Student: The target is a DUF2384 domain-containing protein from Acidimicrobiales, possibly just one domain of it: MERPPADPSKLLASWDDWERGEITPGRVLADLKTGGLRDVLDHLAGPDGAATDDGVDAGALQARWMTWERGEAAPGQVVEDLQRGGLRGVVAHLAAAVEQA

The starting design is a 63-residue minibinder: SIDVERELEEYDGSLPVEDKDGRVYYFFLTDDGDAIIFDDDNPYEYERITYDQLIEIAERLAA

Predicted starting complex, target first:
Amino acid sequence: MERPPADPSKLLASWDDWERGEITPGRVLADLKTGGLRDVLDHLAGPDGAATDDGVDAGALQARWMTWERGEAAPGQVVEDLQRGGLRGVVAHLAAAVEQA
Amino acid sequence: SIDVERELEEYDGSLPVEDKDGRVYYFFLTDDGDAIIFDDDNPYEYERITYDQLIEIAERLAA
Repeated sequence: MERPPADPSKLLASWDDWERGEITPGRVLADLKTGGLRDVLDHLAGPDGAATDDGVDAGALQARWMTWERGEAAPGQVVEDLQRGGLRGVVAHLAAAVEQA
Repeated sequence: SIDVERELEEYDGSLPVEDKDGRVYYFFLTDDGDAIIFDDDNPYEYERITYDQLIEIAERLAA
């Protein structure tokens, strides 16, 4: 219970760096890991998670991230799958919600 | 030389290592206690390795 919370603004910044071509897939995956993406996705996919708008499937994002954590996909494939699954929208929505709180 | 275990702990189980030619390799711990390694410039291939292999390879690359 004493773990620092995820910081959606840091996650979003790193993700945007990757989408702009400024960092590699390995770098962004490391940043997402240390930034607590697993905890964010576990919460959103769980029974207490709020539905995200625009039809993003948090459970699908969670499953893809877990495939990465199990070492079952190449890093380039994982970032492409997360992008196609709408990860940016999820993290941007959370970052906006934190700023308004 | 590099203290690989300290670096892994500091970076929460992910570790970039640059060899003497400037090539960057990433190591990521997997949830079963093993790891993967891949070349930073070739992110569509990877190898699974054991934790002990991670330590050995990373120390050799950074030597």

Where do they meet?

Tutor: The site includes the target's helical stretches around Gly26 to Ala30, Trp68 to Arg70 and Pro75 to Glu80, plus nearby loops. The binder's second and third strands present Tyr26, Phe28, Ile36 and Phe38 to this surface, while its loops add hydrogen bonds. All structures and outcomes here are computed, not measured.

Student: What happens with Tyr11Thr and Phe38Leu in the binder?

Tutor: This mutant scores far below the start, which remains the parent sequence. Binder Phe38 rests against target Gly26, Trp68 and Pro75, whereas Tyr11, in the binder's first helix, only grazes target Thr34. Leucine may fill the ring's space poorly, but the mutant has no reliable predicted placement, and the two changes cannot be separated.

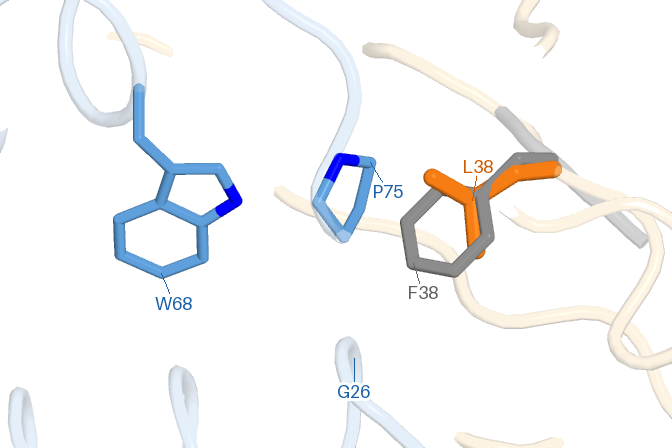
Phe38Leu near target Gly26, Trp68 and Pro75, with the old side chain gray, the new one orange and target residues blue. Here and below, any dashes link polar atoms that lie close in one sampled model; the discussion ignores those that don't recur across predictions.

Student: And Tyr26Trp with Ile36Val?

Tutor: That pair is predicted to bind far better, and both changes enter the parent sequence. Binder Trp26 keeps tyrosine's contacts with target Gly26 and Arg27 and extends to Ala30. Binder Val36 still meets target Trp68 and adds Gly71. The binder's Ser14 and Tyr46 also gain target Ala30 and Pro75, respectively. A broader ring plausibly suits the surface left open by glycine and alanine, though neither change can take the credit alone.

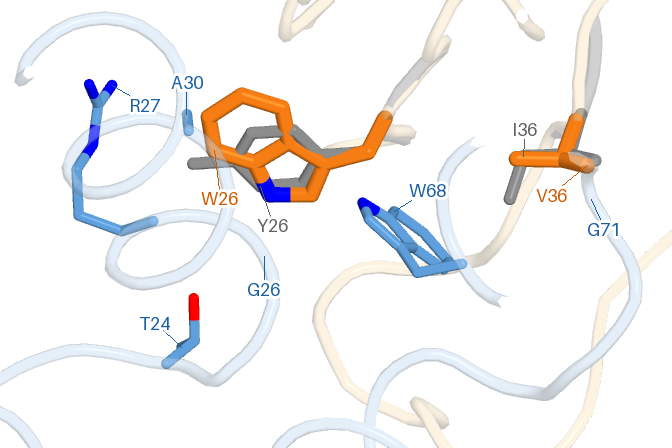
Tyr26Trp and Ile36Val with target Gly26, Arg27, Ala30, Trp68 and Gly71.

Student: How does Tyr11Asn with Phe38Tyr compare?

Tutor: It scores far below the parent sequence. Binder residue 11 still only brushes target Thr34. The binder's Tyr38 gains a hydrogen bond to the backbone of target Gly26, but its Phe28, Val36 and Tyr46 lose target Leu29, Trp68 and Pro75, respectively. The new contacts may not repay that disturbed packing.

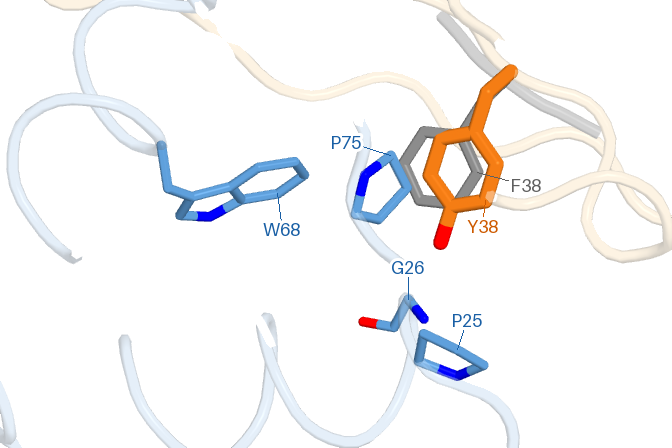
Phe38Tyr beside target Pro25, Gly26, Trp68 and Pro75.

Student: What about Gly13Trp?

Tutor: The change is predicted to be strongly deleterious. Like glycine, tryptophan in this binder loop hardly reaches target Lys33, and binder Tyr46 loses target Pro75. Glycine allows backbone shapes that other residues resist, so the loop may be strained for little return.

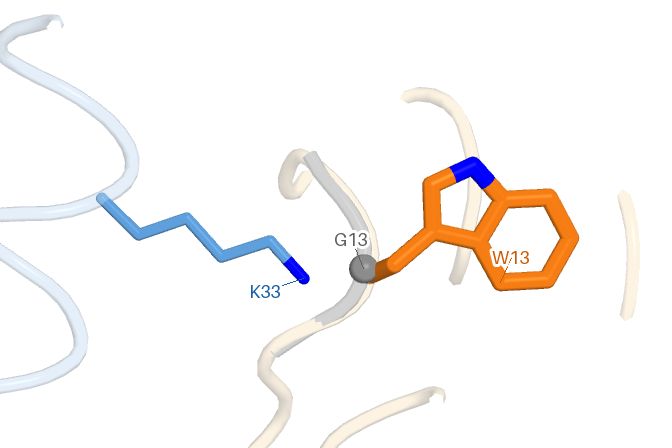
Gly13Trp near target Lys33.

Student: What does Thr30Trp do?

Tutor: This mutant is predicted to bind worse. Thr30, on the binder's second strand, lies against target Arg70. Tryptophan instead reaches target Lys33, Trp65, Trp68 and Glu69, and binder Asp12 gains a salt bridge to that lysine. However, binder Asp31 loses its backbone hydrogen bond with target Glu69 and its contact with Arg70. That pairing may matter more than the added surface.

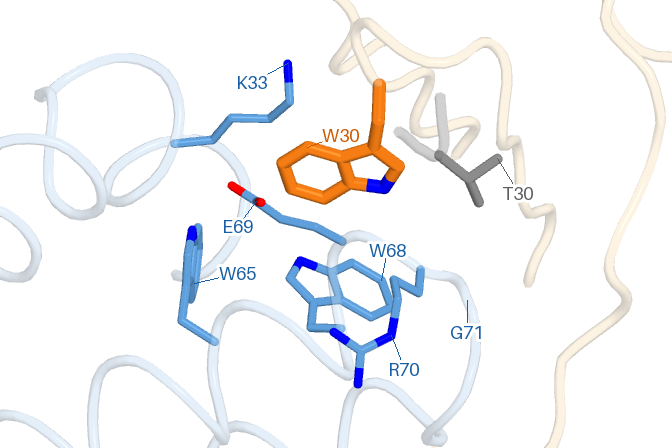
Thr30Trp among target Lys33, Trp65, Trp68, Glu69 and Arg70.

Student: And Tyr11Asn alone?

Tutor: It scores above the parent sequence and is carried forward. The contacts don't explain why: either residue merely skims target Thr34, and binder Ser14 loses target Ala30. It does show that Phe38Tyr is the costly change in the earlier pair.

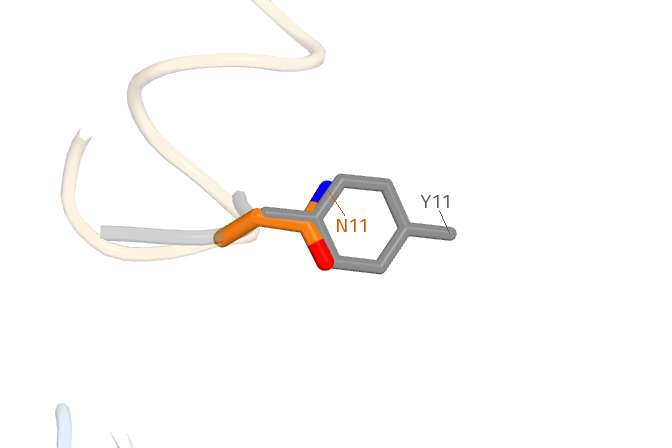
Tyr11Asn, with no target residue close enough to be drawn.

Student: How do Phe28Tyr and Phe38Ile fare together?

Tutor: They are predicted to be strongly deleterious. In the parent sequence, Phe28 covers target Leu29, Ala30 and Trp68, and binder Phe38 covers target Gly26 and Pro75. Adding a hydroxyl to one ring and replacing the other with a branched chain may spoil this nonpolar fit, but the modelled complex is too uncertain to say.

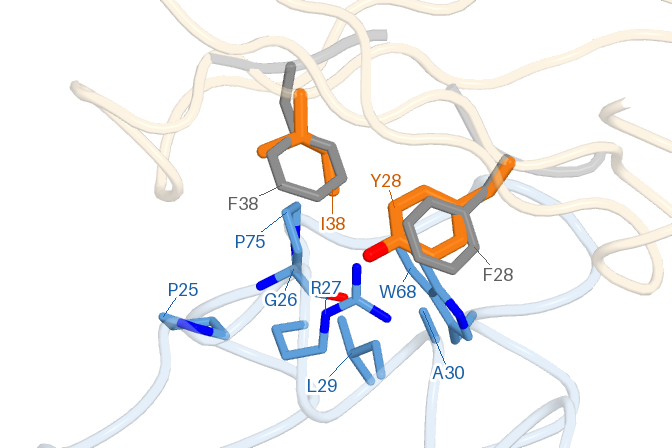
Phe28Tyr and Phe38Ile laid onto the parent sequence's pose, near target Gly26, Leu29, Ala30, Trp68 and Pro75.

Student: What about Thr30Tyr?

Tutor: That mutant scores far below the parent sequence. Tyrosine contacts target Glu69 and Gly71 as well as Arg70, but binder Asp31 again loses its backbone bond and its contact with that arginine, and binder Val36 leaves target Trp68. Both aromatic replacements suggest that bulk here displaces the neighboring loop.

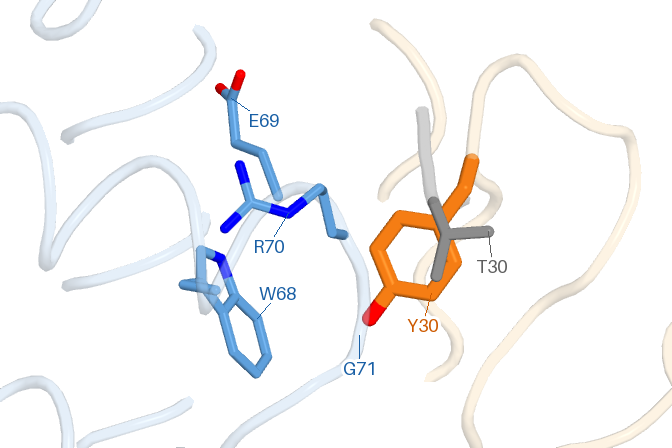
Thr30Tyr with target Trp68, Glu69, Arg70 and Gly71.

Student: What does Phe28Tyr do by itself?

Tutor: It is predicted to bind far worse. The ring keeps target Trp68 but loses Leu29 and Ala30. Although binder Phe38 gains target Trp68, binder Tyr46 gives up target Pro75 and a hydrogen bond to the backbone of Ala73. Burying a hydroxyl without a partner is costly, which may be why this patch favors phenylalanine.

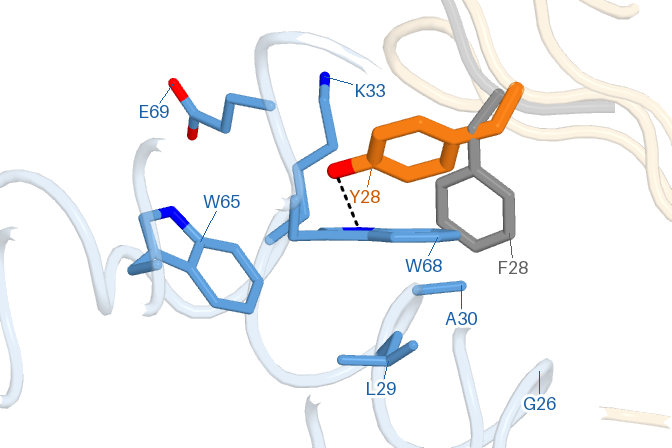
Phe28Tyr amid target residues including Leu29, Ala30 and Trp68.

Student: And Phe38Tyr with Tyr46Phe?

Tutor: The pair scores far below the parent sequence. Binder Tyr38 again bonds to the backbone of target Gly26, while contacts with target Leu29 and Trp68 are lost elsewhere. Binder Phe46 lies along the target loop from Gly71 to Ala74, but lacks tyrosine's hydrogen bonds to the backbone of Gly71 and Ala73. Since Phe38Tyr is already unfavorable, the cost of Tyr46Phe itself is unclear.

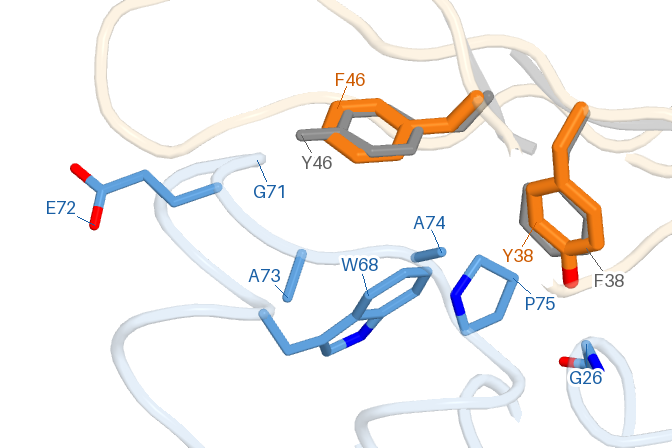
Tyr46Phe and Phe38Tyr with target Gly26, Trp68 and Gly71 through Pro75.

Student: How does Pro16Ala fare?

Tutor: It is predicted to be neutral, and the parent sequence keeps proline. Pro16, on the binder's first strand, has only a glancing contact with target Arg27, and alanine has no consistent one. There seems to be little at stake here.

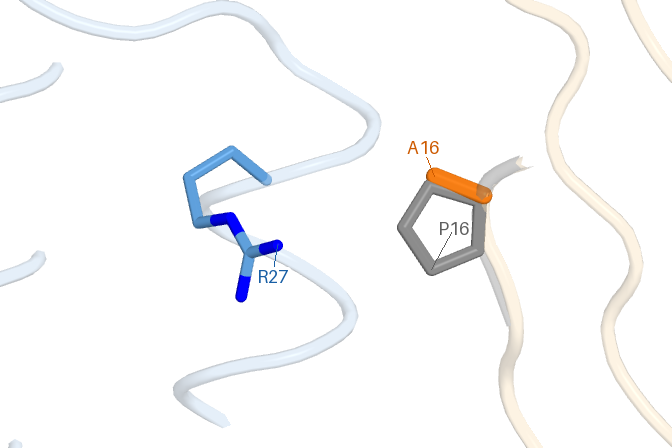
Pro16Ala near target Arg27.

Student: What about Tyr44His with Glu45Lys?

Tutor: This mutant is predicted to bind far worse. Tyr44, in a binder loop, lies against target Gly76 and Glu80 and hydrogen-bonds to the latter, while binder Glu45 scarcely meets target Ala74. The shorter histidine might miss that bond, or the charge reversal might unsettle the loop. With no dependable structure for the mutant complex, both remain guesses.

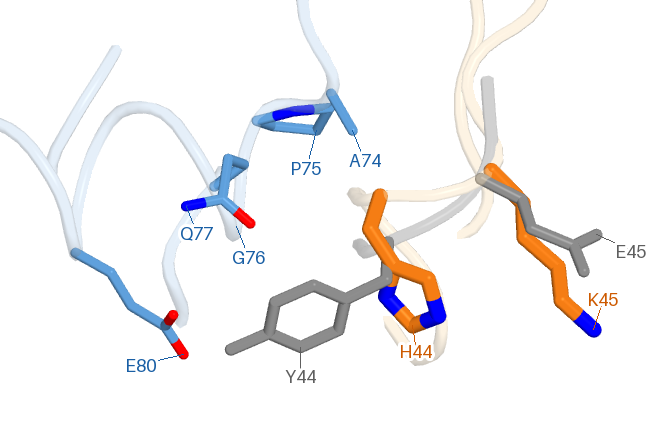
Tyr44His and Glu45Lys laid onto the parent sequence's pose, near target Ala74, Gly76 and Glu80.

Student: And Asp31His?

Tutor: It scores below the parent sequence. Histidine keeps the backbone hydrogen bond with target Glu69 but loses the contact with Arg70. A small, negative aspartate probably suits that positive neighbor better than a mostly neutral ring does.

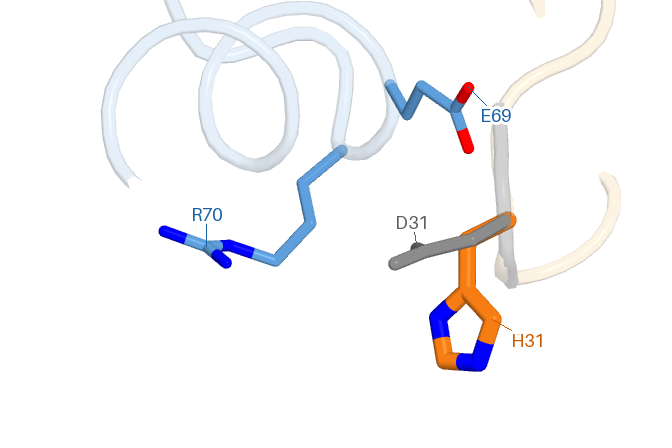
Asp31His beside target Glu69 and Arg70.

Student: What happens with Leu29Tyr in the binder?

Tutor: The change is predicted to be strongly deleterious. This second-strand leucine has no lasting target contact, and tyrosine only grazes target Glu69. Yet binder Asp31 loses target Arg70 and ends up near the like-charged Glu69, while binder Tyr46 loses its bond to target Ala73 and its contact with Pro75. The effect looks indirect, perhaps through a shift in the binder's sheet.

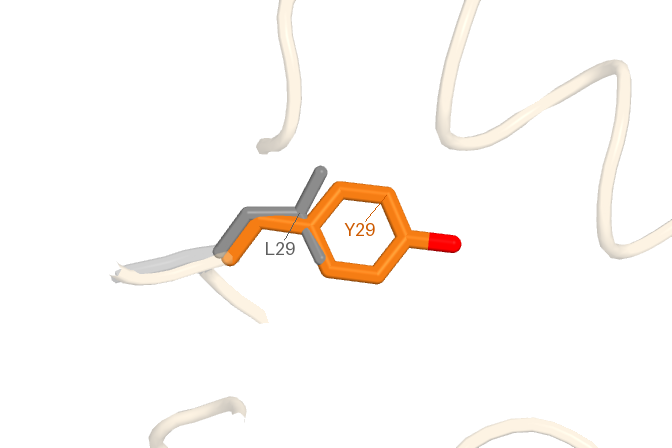
Leu29Tyr, with no target residue near enough to be drawn.

Student: How about Asp40Tyr?

Tutor: It scores far below the parent sequence. Asp40, in a binder loop, nestles against target Thr24 and hydrogen-bonds to it. The mutant cannot be placed on the target with confidence, but a large ring plausibly fails to fit where a short polar group does.

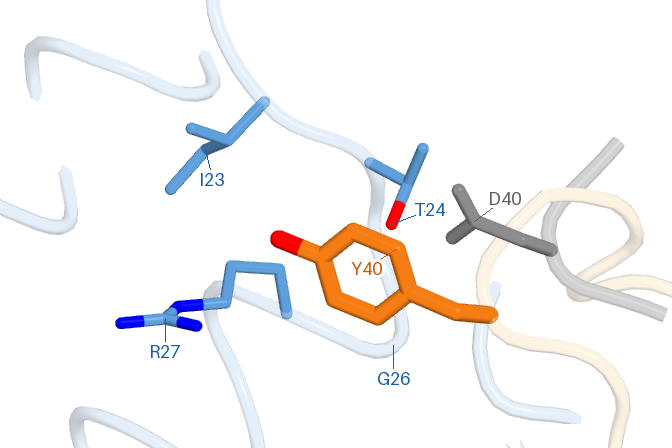
Asp40Tyr with target Ile23, Thr24, Gly26 and Arg27.

Student: And Asp40Asn with Glu45Lys?

Tutor: That combination is predicted to bind far worse, and no trustworthy arrangement emerges. Asparagine keeps aspartate's size but drops its charge, which may weaken the bond to target Thr24. Glu45Lys also appears in another poorly scoring pair, however, so either change could be responsible.

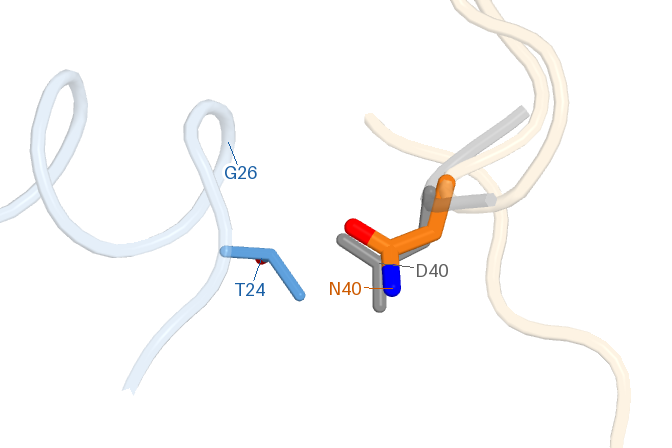
Asp40Asn laid onto the parent sequence's pose, near target Thr24 and Gly26.

Student: What do Phe38Tyr and Asp40Glu do together?

Tutor: They score far below the parent sequence. Binder Glu40 preserves the contact and hydrogen bond with target Thr24. Binder Tyr38 bonds to target Gly26 as before, while the binder's Val36 and Tyr46 lose target Trp68 and Pro75, respectively. This resembles the other Phe38Tyr mutants, so it says little about glutamate alone.

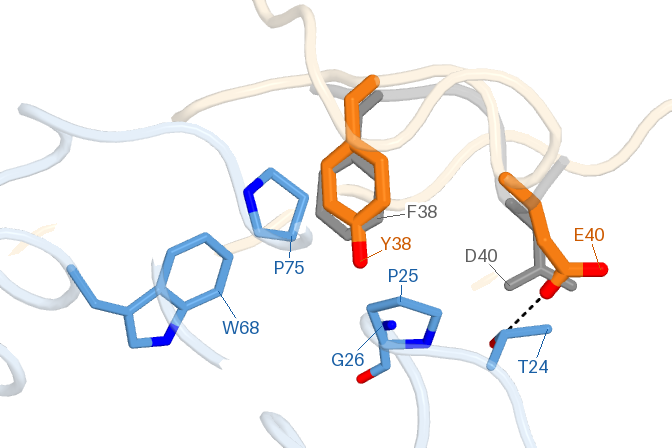
Phe38Tyr and Asp40Glu with target Thr24, Gly26, Trp68 and Pro75.

Student: Which design ranks highest overall?

Tutor: The one carrying Tyr11Asn, Tyr26Trp and Ile36Val, which has a confidently modelled interface and is predicted to bind far better than the start: SIDVERELEENDGSLPVEDKDGRVYWFFLTDDGDAVIFDDDNPYEYERITYDQLIEIAERLAA

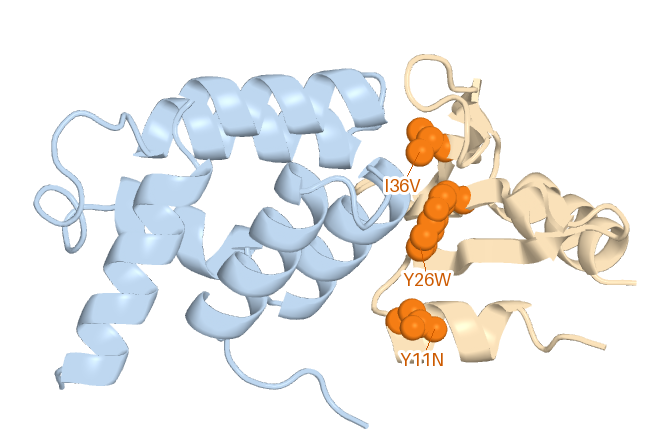
The whole final complex, with the target pale blue, the binder pale orange and side chains that differ from the start as orange spheres.

Student: So what does this target want from a binder?

Tutor: The predictions favor a closely fitted nonpolar center. That means binder Phe28 against target Leu29, Ala30 and Trp68, and binder Phe38 against target Gly26 and Pro75. Binder Trp26 and Val36 are favored as a pair, with the broad ring over target Gly26, Arg27 and Ala30 and the small branched chain by target Trp68 and Gly71.

Around that center, the favored design places polar groups: binder Asp40 at target Thr24, binder Tyr44 at target Glu80, and binder Tyr46 and Arg48 at the backbone around target Gly71. The binder's Asp31 and Pro43 pair backbone to backbone with target Glu69 and Gly76. At the edge, binder position 11 scores better as asparagine than as tyrosine, for unclear reasons.

The predictions argue against hydroxyls on the binder's rings at 28 and 38, histidine at 31, and large aromatics at 13, 29, 30 or 40. An added contact tends to score poorly when it displaces existing packing or backbone hydrogen bonds.